Mutations in a nanobody designed against a FeoA family protein

The target was a FeoA family protein from Thermoprotei.

Target sequence: MLTLDKARPGARLRIVSMDGRGWVQRLYQMGLLPGSIVEIVSNYGAGPVVLRVMGAEVAVGRGIARRIYVEEVKES

Starting nanobody (VHH), numbered sequentially along the chain: EVQLVESGGGVVQPGGSLRLSCAASGFTLSDDFMYWYRQAAGIERELIAAILNDGSTNYVDSVKGRFTISRDNSENTMYLQMNSLRAEDTGLYYCARVRLYYDSRGRLSFDRSWGQGTLVTVSS

The two are predicted to dock like this:
């Protein structure tokens, strides 16, 4: 299972699960909802992972990104 | 058994309004996250609105200010009020129940249940 911090630019990924409790509410407010699809805009291996979700760009720090589990979306 | 039944779809002129309903049974709607999806012909389903268990809401940018998600806990029903409709809003509208749970590894995970959809056609 892939974590968001390892995702390649251009990938379309579905949010599957997360490790954590107190910070998840902030993610939901940014549109990072369970089951939502995100597109990776940039990920240079350092600094935030930038993604697009629900039409907006969102920057996710690497500490949080490694706790978000995703799977690749296959045309559907 | 969990069931979701959408209703309220129909044919409407551009600029018009519709209110969709999602009647839920087999669970308490306010315990879960509830989503609306839209699917135009030949395109994948798009999440357009969500109401979380705490009542907070999210919208895709293309519908903000025009669509309002809400729920009536006494009727166990979710709604989507759609105003200022455009031809691009034409499609099948699905409601979905998203139940959060901790899996065997202690990770916060989810499962999803779908309705059958209700068709909205905005005539040009």

All structures and changes in binding described here came from prediction, not from measurement.

1. The binder mutation D54→I, in CDR2, left predicted binding about the same. The aspartate had formed a hydrogen bond with Q25 in a target helix, whereas the isoleucine only grazed target Q25 and Q29. That hydrogen bond therefore seemed to contribute little, as is common for polar contacts that water can replace. The starting design remained the parent sequence.

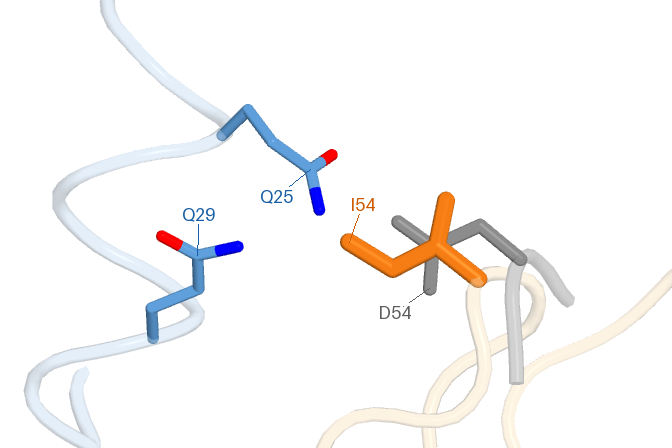
D54→I beside target Q25 and Q29, with the old side chain in gray, the new one in orange and target residues in blue. Here and below, any dashes link polar atoms that lie close in one sampled model; the description keeps to bonds found in a majority of the models.

2. With F110→M in CDR3, the nanobody was predicted to bind far more weakly. The phenylalanine had rested against target V16, P34 and G35, and the methionine variant could not be placed reliably on the target. A flat, rigid ring probably covered this proline and glycine surface in a way that a flexible chain could not, even a hydrophobic one. F110 was retained.

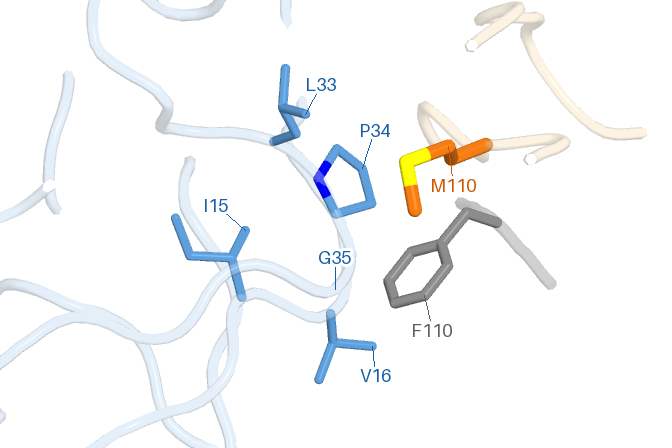
F110→M with target I15, V16, L33, P34 and G35.

3. The CDR3 double mutation R105→D/R112→Q gave a better predicted binder. Binder R112 had lain close to target R14, and glutamine removed this pairing of positive charges without forming a lasting contact of its own. Position 105 had no stable contact before or after, and binder R107 lost its salt bridge to target D19. Relief of repulsion was a plausible cause of the gain, but neither mutation was tested alone. Both entered the parent sequence.

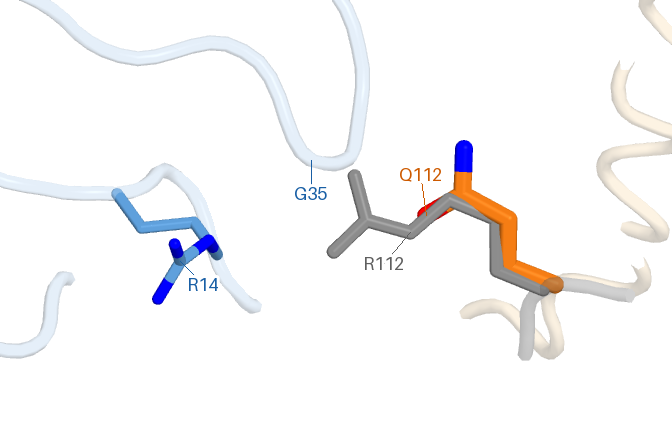
R112→Q with target R14 and G35.

4. Combining N58→D in CDR2 with R107→H in CDR3 sent computed binding sharply down. In the parent sequence, N58 had hydrogen-bonded to the backbone of target Q29 and lain against target L33 and M54, while R107 had leaned on target Y69. The variant yielded no dependable model of the complex. A carboxylate beside two hydrophobic residues may have been costly, or histidine may have been too short to replace arginine. The two effects could not be separated, and neither mutation was kept.

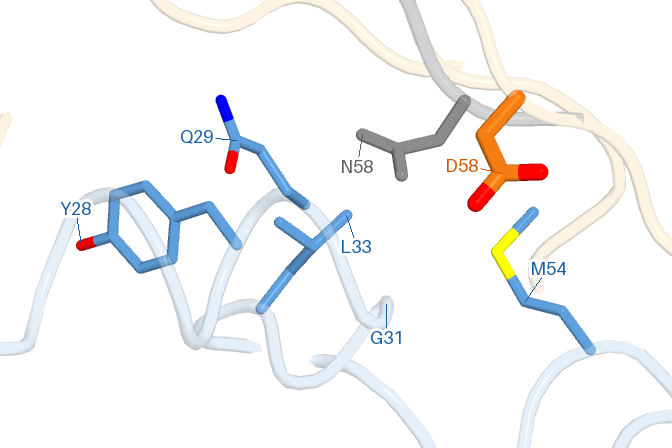
N58→D with target Y28, Q29, G31, L33 and M54.

5. The N58→V variant was predicted to bind more tightly. Valine gave up the hydrogen bond to the backbone of target Q29 but made close contact with that residue, as well as with target L33 and M54. This largely nonpolar patch appeared to suit a small hydrophobic side chain better than an amide, which must shed bound water on burial. V58 was carried forward.

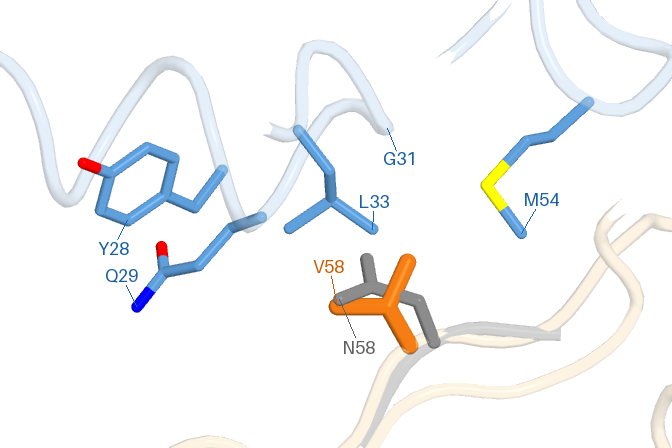
N58→V with target Y28, Q29, G31, L33 and M54.

6. The pair L52→Y/R107→Y, in CDR2 and CDR3, made a far poorer predicted binder. Binder L52 had touched target Y28, and binder R107 had both lain against target Y69 and hydrogen-bonded to it. With the two tyrosines, no binding orientation could be assigned with confidence. Crowding at position 52 and loss of the arginine contacts were both possible explanations. The parent sequence was unchanged.

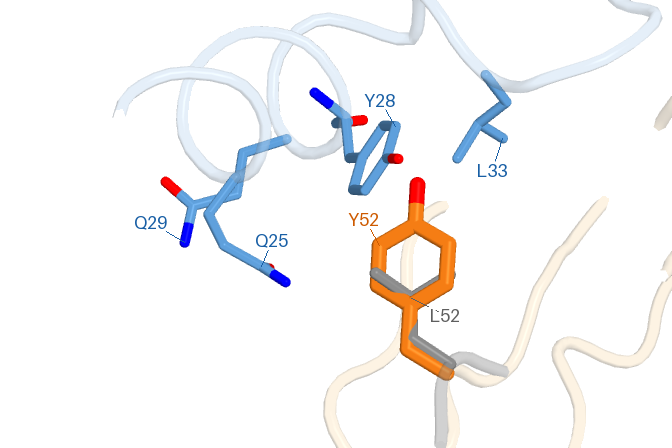
L52→Y, superimposed on the parent pose, with target Q25, Y28, Q29 and L33.

7. The V58→K variant ranked far worse. Lysine hydrogen-bonded to the backbone of target Q29 and stayed against that residue, but it lost the contacts that valine had made with target L33 and M54. Binder framework residue D61 also lost its backbone hydrogen bond to target M54 and its contact with target G55. The long, charged side chain seemed to loosen this whole edge of the interface, and valine was retained.

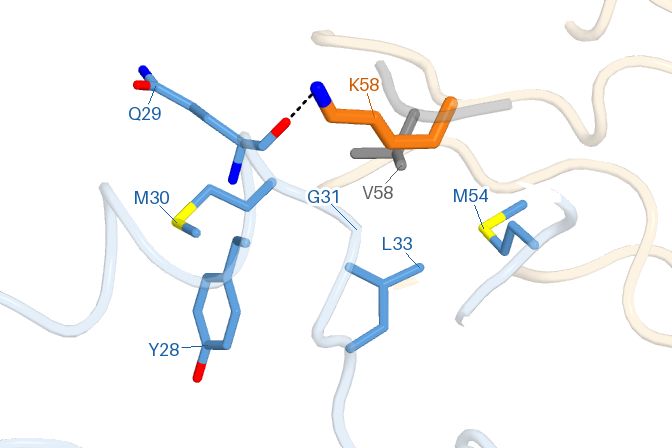
V58→K with target Y28, Q29, M30, G31, L33 and M54.

8. Mutating two CDR3 neighbours, R107→N/L108→G, lowered computed binding greatly. R107 had engaged target Y69, and the backbone of L108 had hydrogen-bonded to that of M18 in a target strand. The position of the variant on the target was uncertain. Glycine can form the same backbone bond, but its flexibility may have unsettled the loop, and asparagine lacks the reach of arginine. The loss could not be assigned to either mutation, and both were discarded.

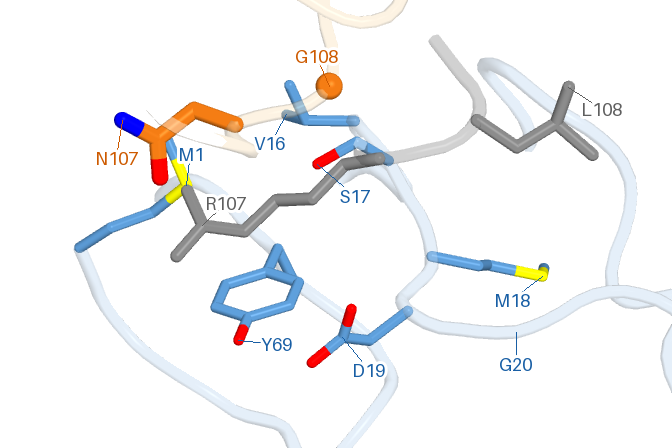
R107→N/L108→G, superimposed on the parent pose, with target M1, V16 to G20 and Y69.

9. With V58→F, the nanobody was predicted to bind much worse. The ring reached target Y28 and G31 and still touched Q29 and M54, but the contact with target L33 disappeared. As with lysine, the backbone hydrogen bond between binder D61 and target M54 was lost. Hydrophobic character alone thus appeared insufficient, and a large side chain here probably held the neighbouring backbones apart. V58 stayed in the parent sequence.

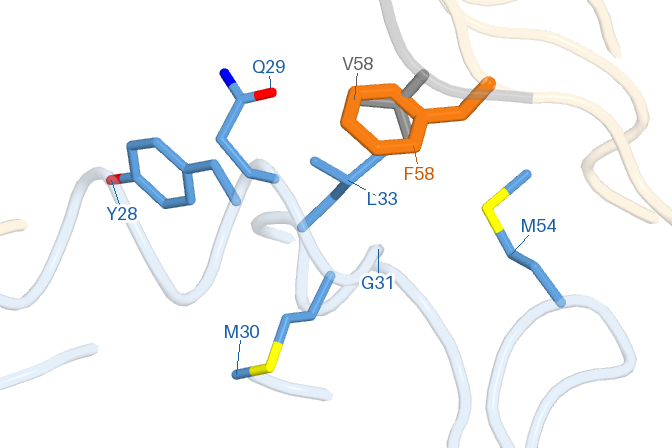
V58→F with target Y28, Q29, M30, G31, L33 and M54.

10. The CDR3 mutation Y102→F produced a much poorer predicted binder. Tyrosine had lain against target R21, whereas phenylalanine held no consistent contact. The salt bridge between binder framework residue E44 and target R12 was also lost. This suggested that the modelled binder had shifted as a whole, although the contacts did not explain why removing one hydroxyl group mattered so much. Tyrosine was kept.

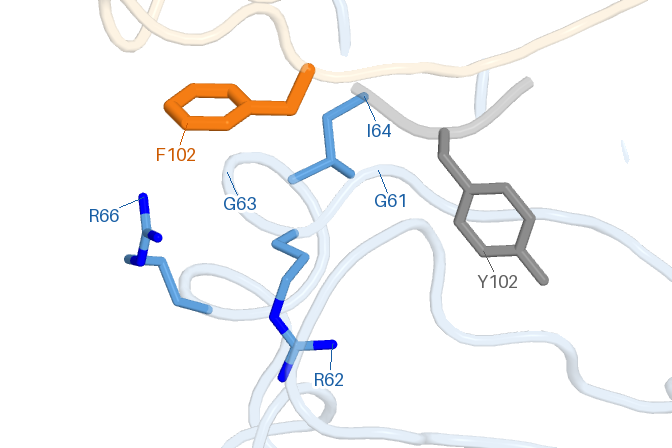
Y102→F, with the parent binder superimposed on the variant pose, near target G61, R62, G63, I64 and R66.

11. Computed binding for Y35→F, in CDR1, fell steeply. The tyrosine had contacted target L33 and hydrogen-bonded to the backbone of target P34, and no reliable complex was obtained without it. Because phenylalanine preserves the ring and lacks only the hydroxyl, that hydrogen bond was probably an important anchor. The mutation was not adopted.

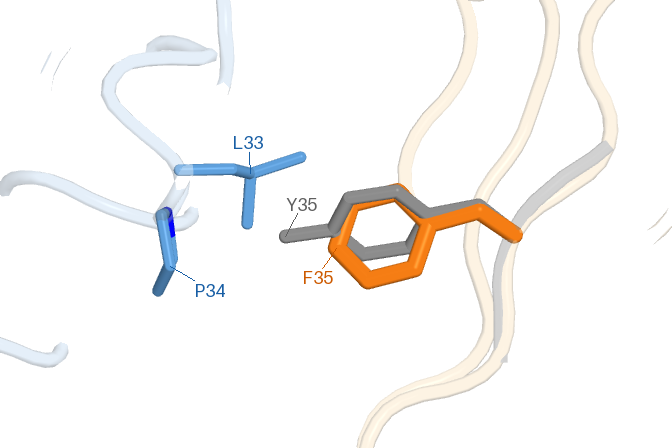
Y35→F, superimposed on the parent pose, with target L33 and P34.

12. The L108→Y variant was predicted to bind more weakly. The backbone hydrogen bond to target M18 persisted, and the larger side chain gained no contact, so the contacts offered no direct explanation. An aromatic ring may simply have fitted the local space less well. Leucine remained in the parent sequence.

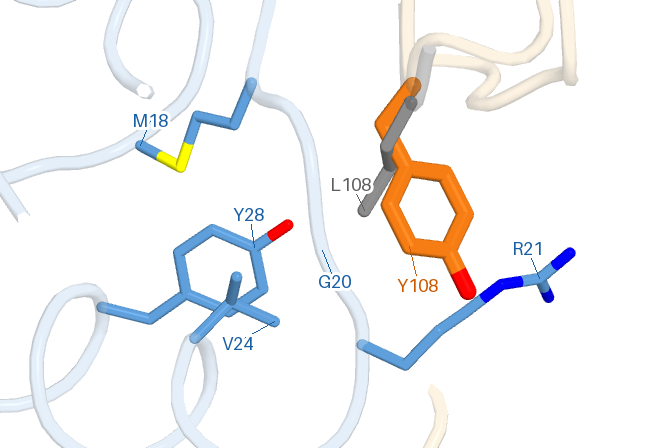
L108→Y with target M18, G20, R21, V24 and Y28.

13. At the same position, L108→I raised computed binding. Isoleucine preserved the backbone bond to target M18 and added a contact with V24 in the target helix, while binder R107 settled against target M18 and D19. Isoleucine is the same size as leucine but branches at the β-carbon, which favors an extended backbone. It may therefore have steadied the pairing with the target strand while fitting the nonpolar surface more closely. I108 joined the parent sequence.

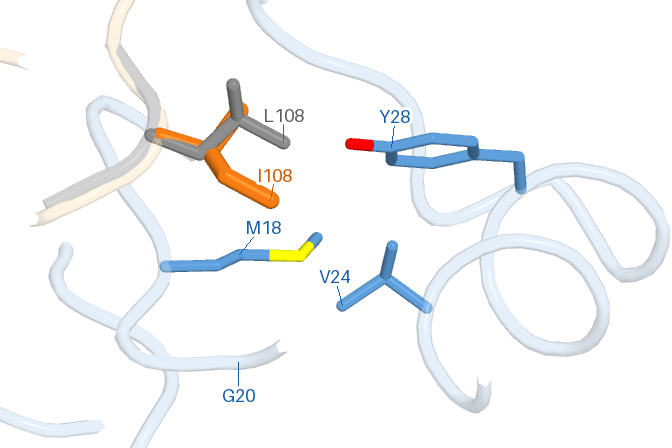
L108→I with target M18, G20, V24 and Y28.

14. The I108→T variant ranked worse. Threonine kept the backbone bond to target M18 and added a hydrogen bond to the backbone of target G20, but lost the contact with target V24. Elsewhere, binder G106 formed a backbone bond with target G20, and binder L52 and D54 respectively touched and hydrogen-bonded to target Q29. These additions apparently did not make up for the lost hydrophobic contact, which implied that β-branching alone was not enough. Isoleucine was retained.

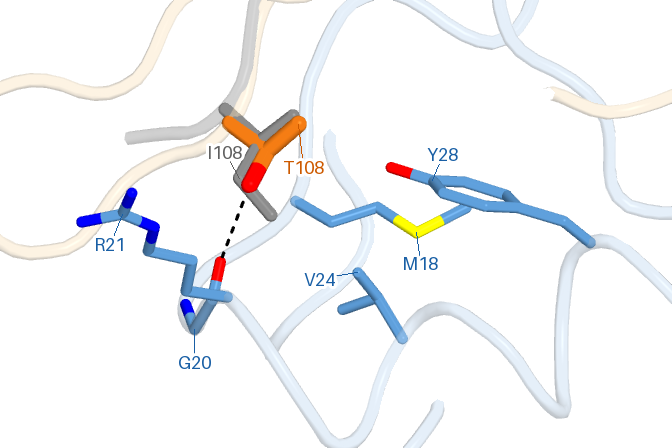
I108→T with target M18, G20, R21, V24 and Y28.

15. With I108→F, the binder was predicted to bind far more weakly. The backbone bond to target M18 again survived, but the ring lay against target G20 instead of V24, and binder L100 in CDR3 lost contact with target Y28. Together with the tyrosine variant, this suggested that the site accommodated a compact aliphatic group better than an aromatic one. The parent sequence stayed as it was.

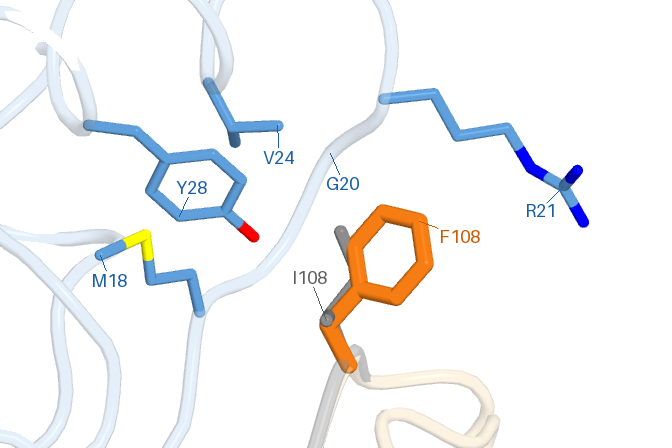
I108→F with target M18, G20, R21, V24 and Y28.

16. The mutation V58→K, now made in the parent sequence carrying I108, gave a poorer predicted binder. Lysine hydrogen-bonded to the backbone of target Q29 and this time touched M54 as well as Q29. However, target L33 lost its contacts with both position 58 and binder F33 in CDR1. The penalty was smaller than in variant 7, but both results pointed to the value of keeping target L33 covered. Valine was again kept.

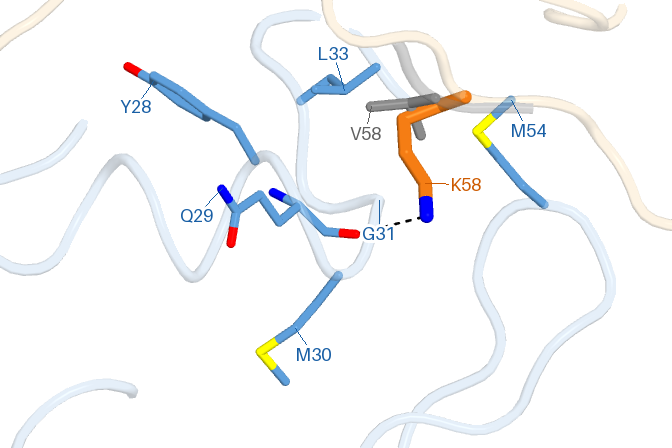
V58→K in the I108 background, with target Y28, Q29, M30, G31, L33 and M54.

17. The CDR2 pair L52→F/Y59→L ranked far worse. Leucine 52 had only brushed target Q25, Y28 and L33, whereas phenylalanine pressed against Y28, Q29 and L33. Position 59 made marginal contact with target M54 in either form. Binder F33 and V58 both lost their contacts with target L33, so the new ring may have displaced better-placed side chains. An effect of Y59→L on the structure of the nanobody could not be excluded, and neither mutation was carried forward.

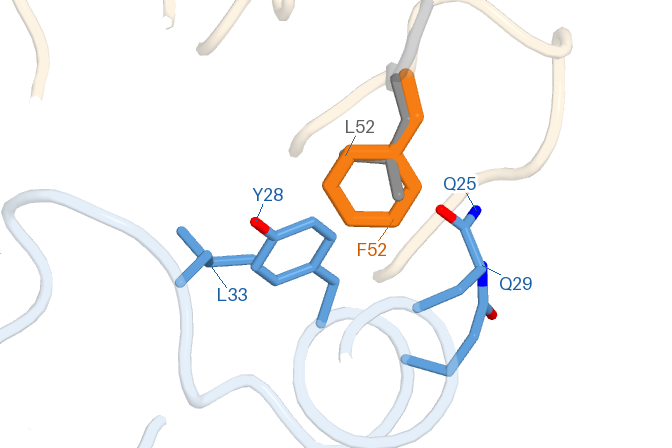
L52→F with target Q25, Y28, Q29 and L33.

18. The binder mutation T28→I, in CDR1, made no appreciable difference to computed binding. Neither threonine nor isoleucine held a persistent contact with the target, consistent with a position outside the interface. The parent sequence kept its threonine.

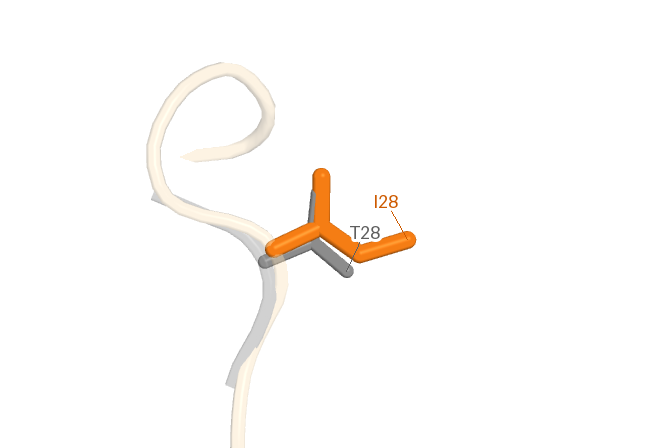
T28→I in the binder, with no target residue close enough to be drawn.

The best design overall carried N58→V/R105→D/L108→I/R112→Q. It was a far better predicted binder than the starting nanobody, and its interface was modelled with confidence.

Final sequence: EVQLVESGGGVVQPGGSLRLSCAASGFTLSDDFMYWYRQAAGIERELIAAILNDGSTVYVDSVKGRFTISRDNSENTMYLQMNSLRAEDTGLYYCARVRLYYDSDGRISFDQSWGQGTLVTVSS

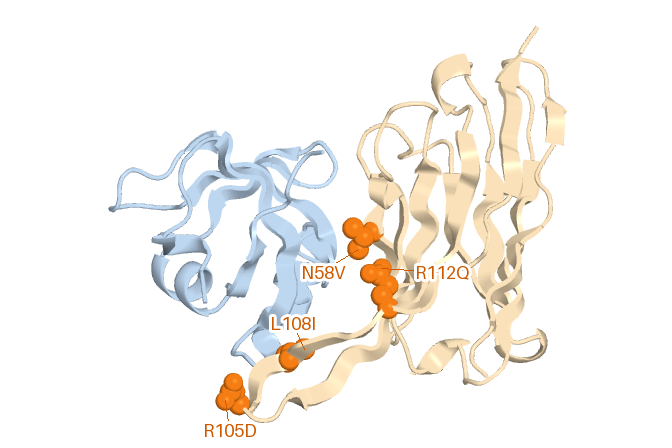
The final complex, with the target in pale blue, the binder in pale orange and the side chains that differ from the start as orange spheres.

Taken together, the predictions favored a binder that covered the nonpolar surface around target L33, P34 and M54 while hydrogen-bonding to exposed target backbone. Binder F33, L100 and F110 gathered around target P34, with a ring preferred to methionine at 110, and binder Y35 appeared to need its hydroxyl. Position 58 was best served by a small hydrophobic residue, valine, which joined binder L47 and V60 against target M54 and preserved the backbone bond from binder D61. In CDR3, isoleucine was preferred at 108, where it paired with the backbone of target M18 and reached target V24. Tyrosine was favored over phenylalanine at 102, although it was not among the final contacts. Binder R107 engaged target M18, D19 and Y69, but was only ever replaced alongside another mutation, so its own importance remained uncertain.

The predictions disfavored lysine or phenylalanine at binder position 58, aromatic residues or threonine at 108, mutations that drew binder side chains away from target L33, and possibly a positive charge near target R14. Additional hydrogen bonds or contacts did not improve computed binding when they came at the expense of this hydrophobic fit.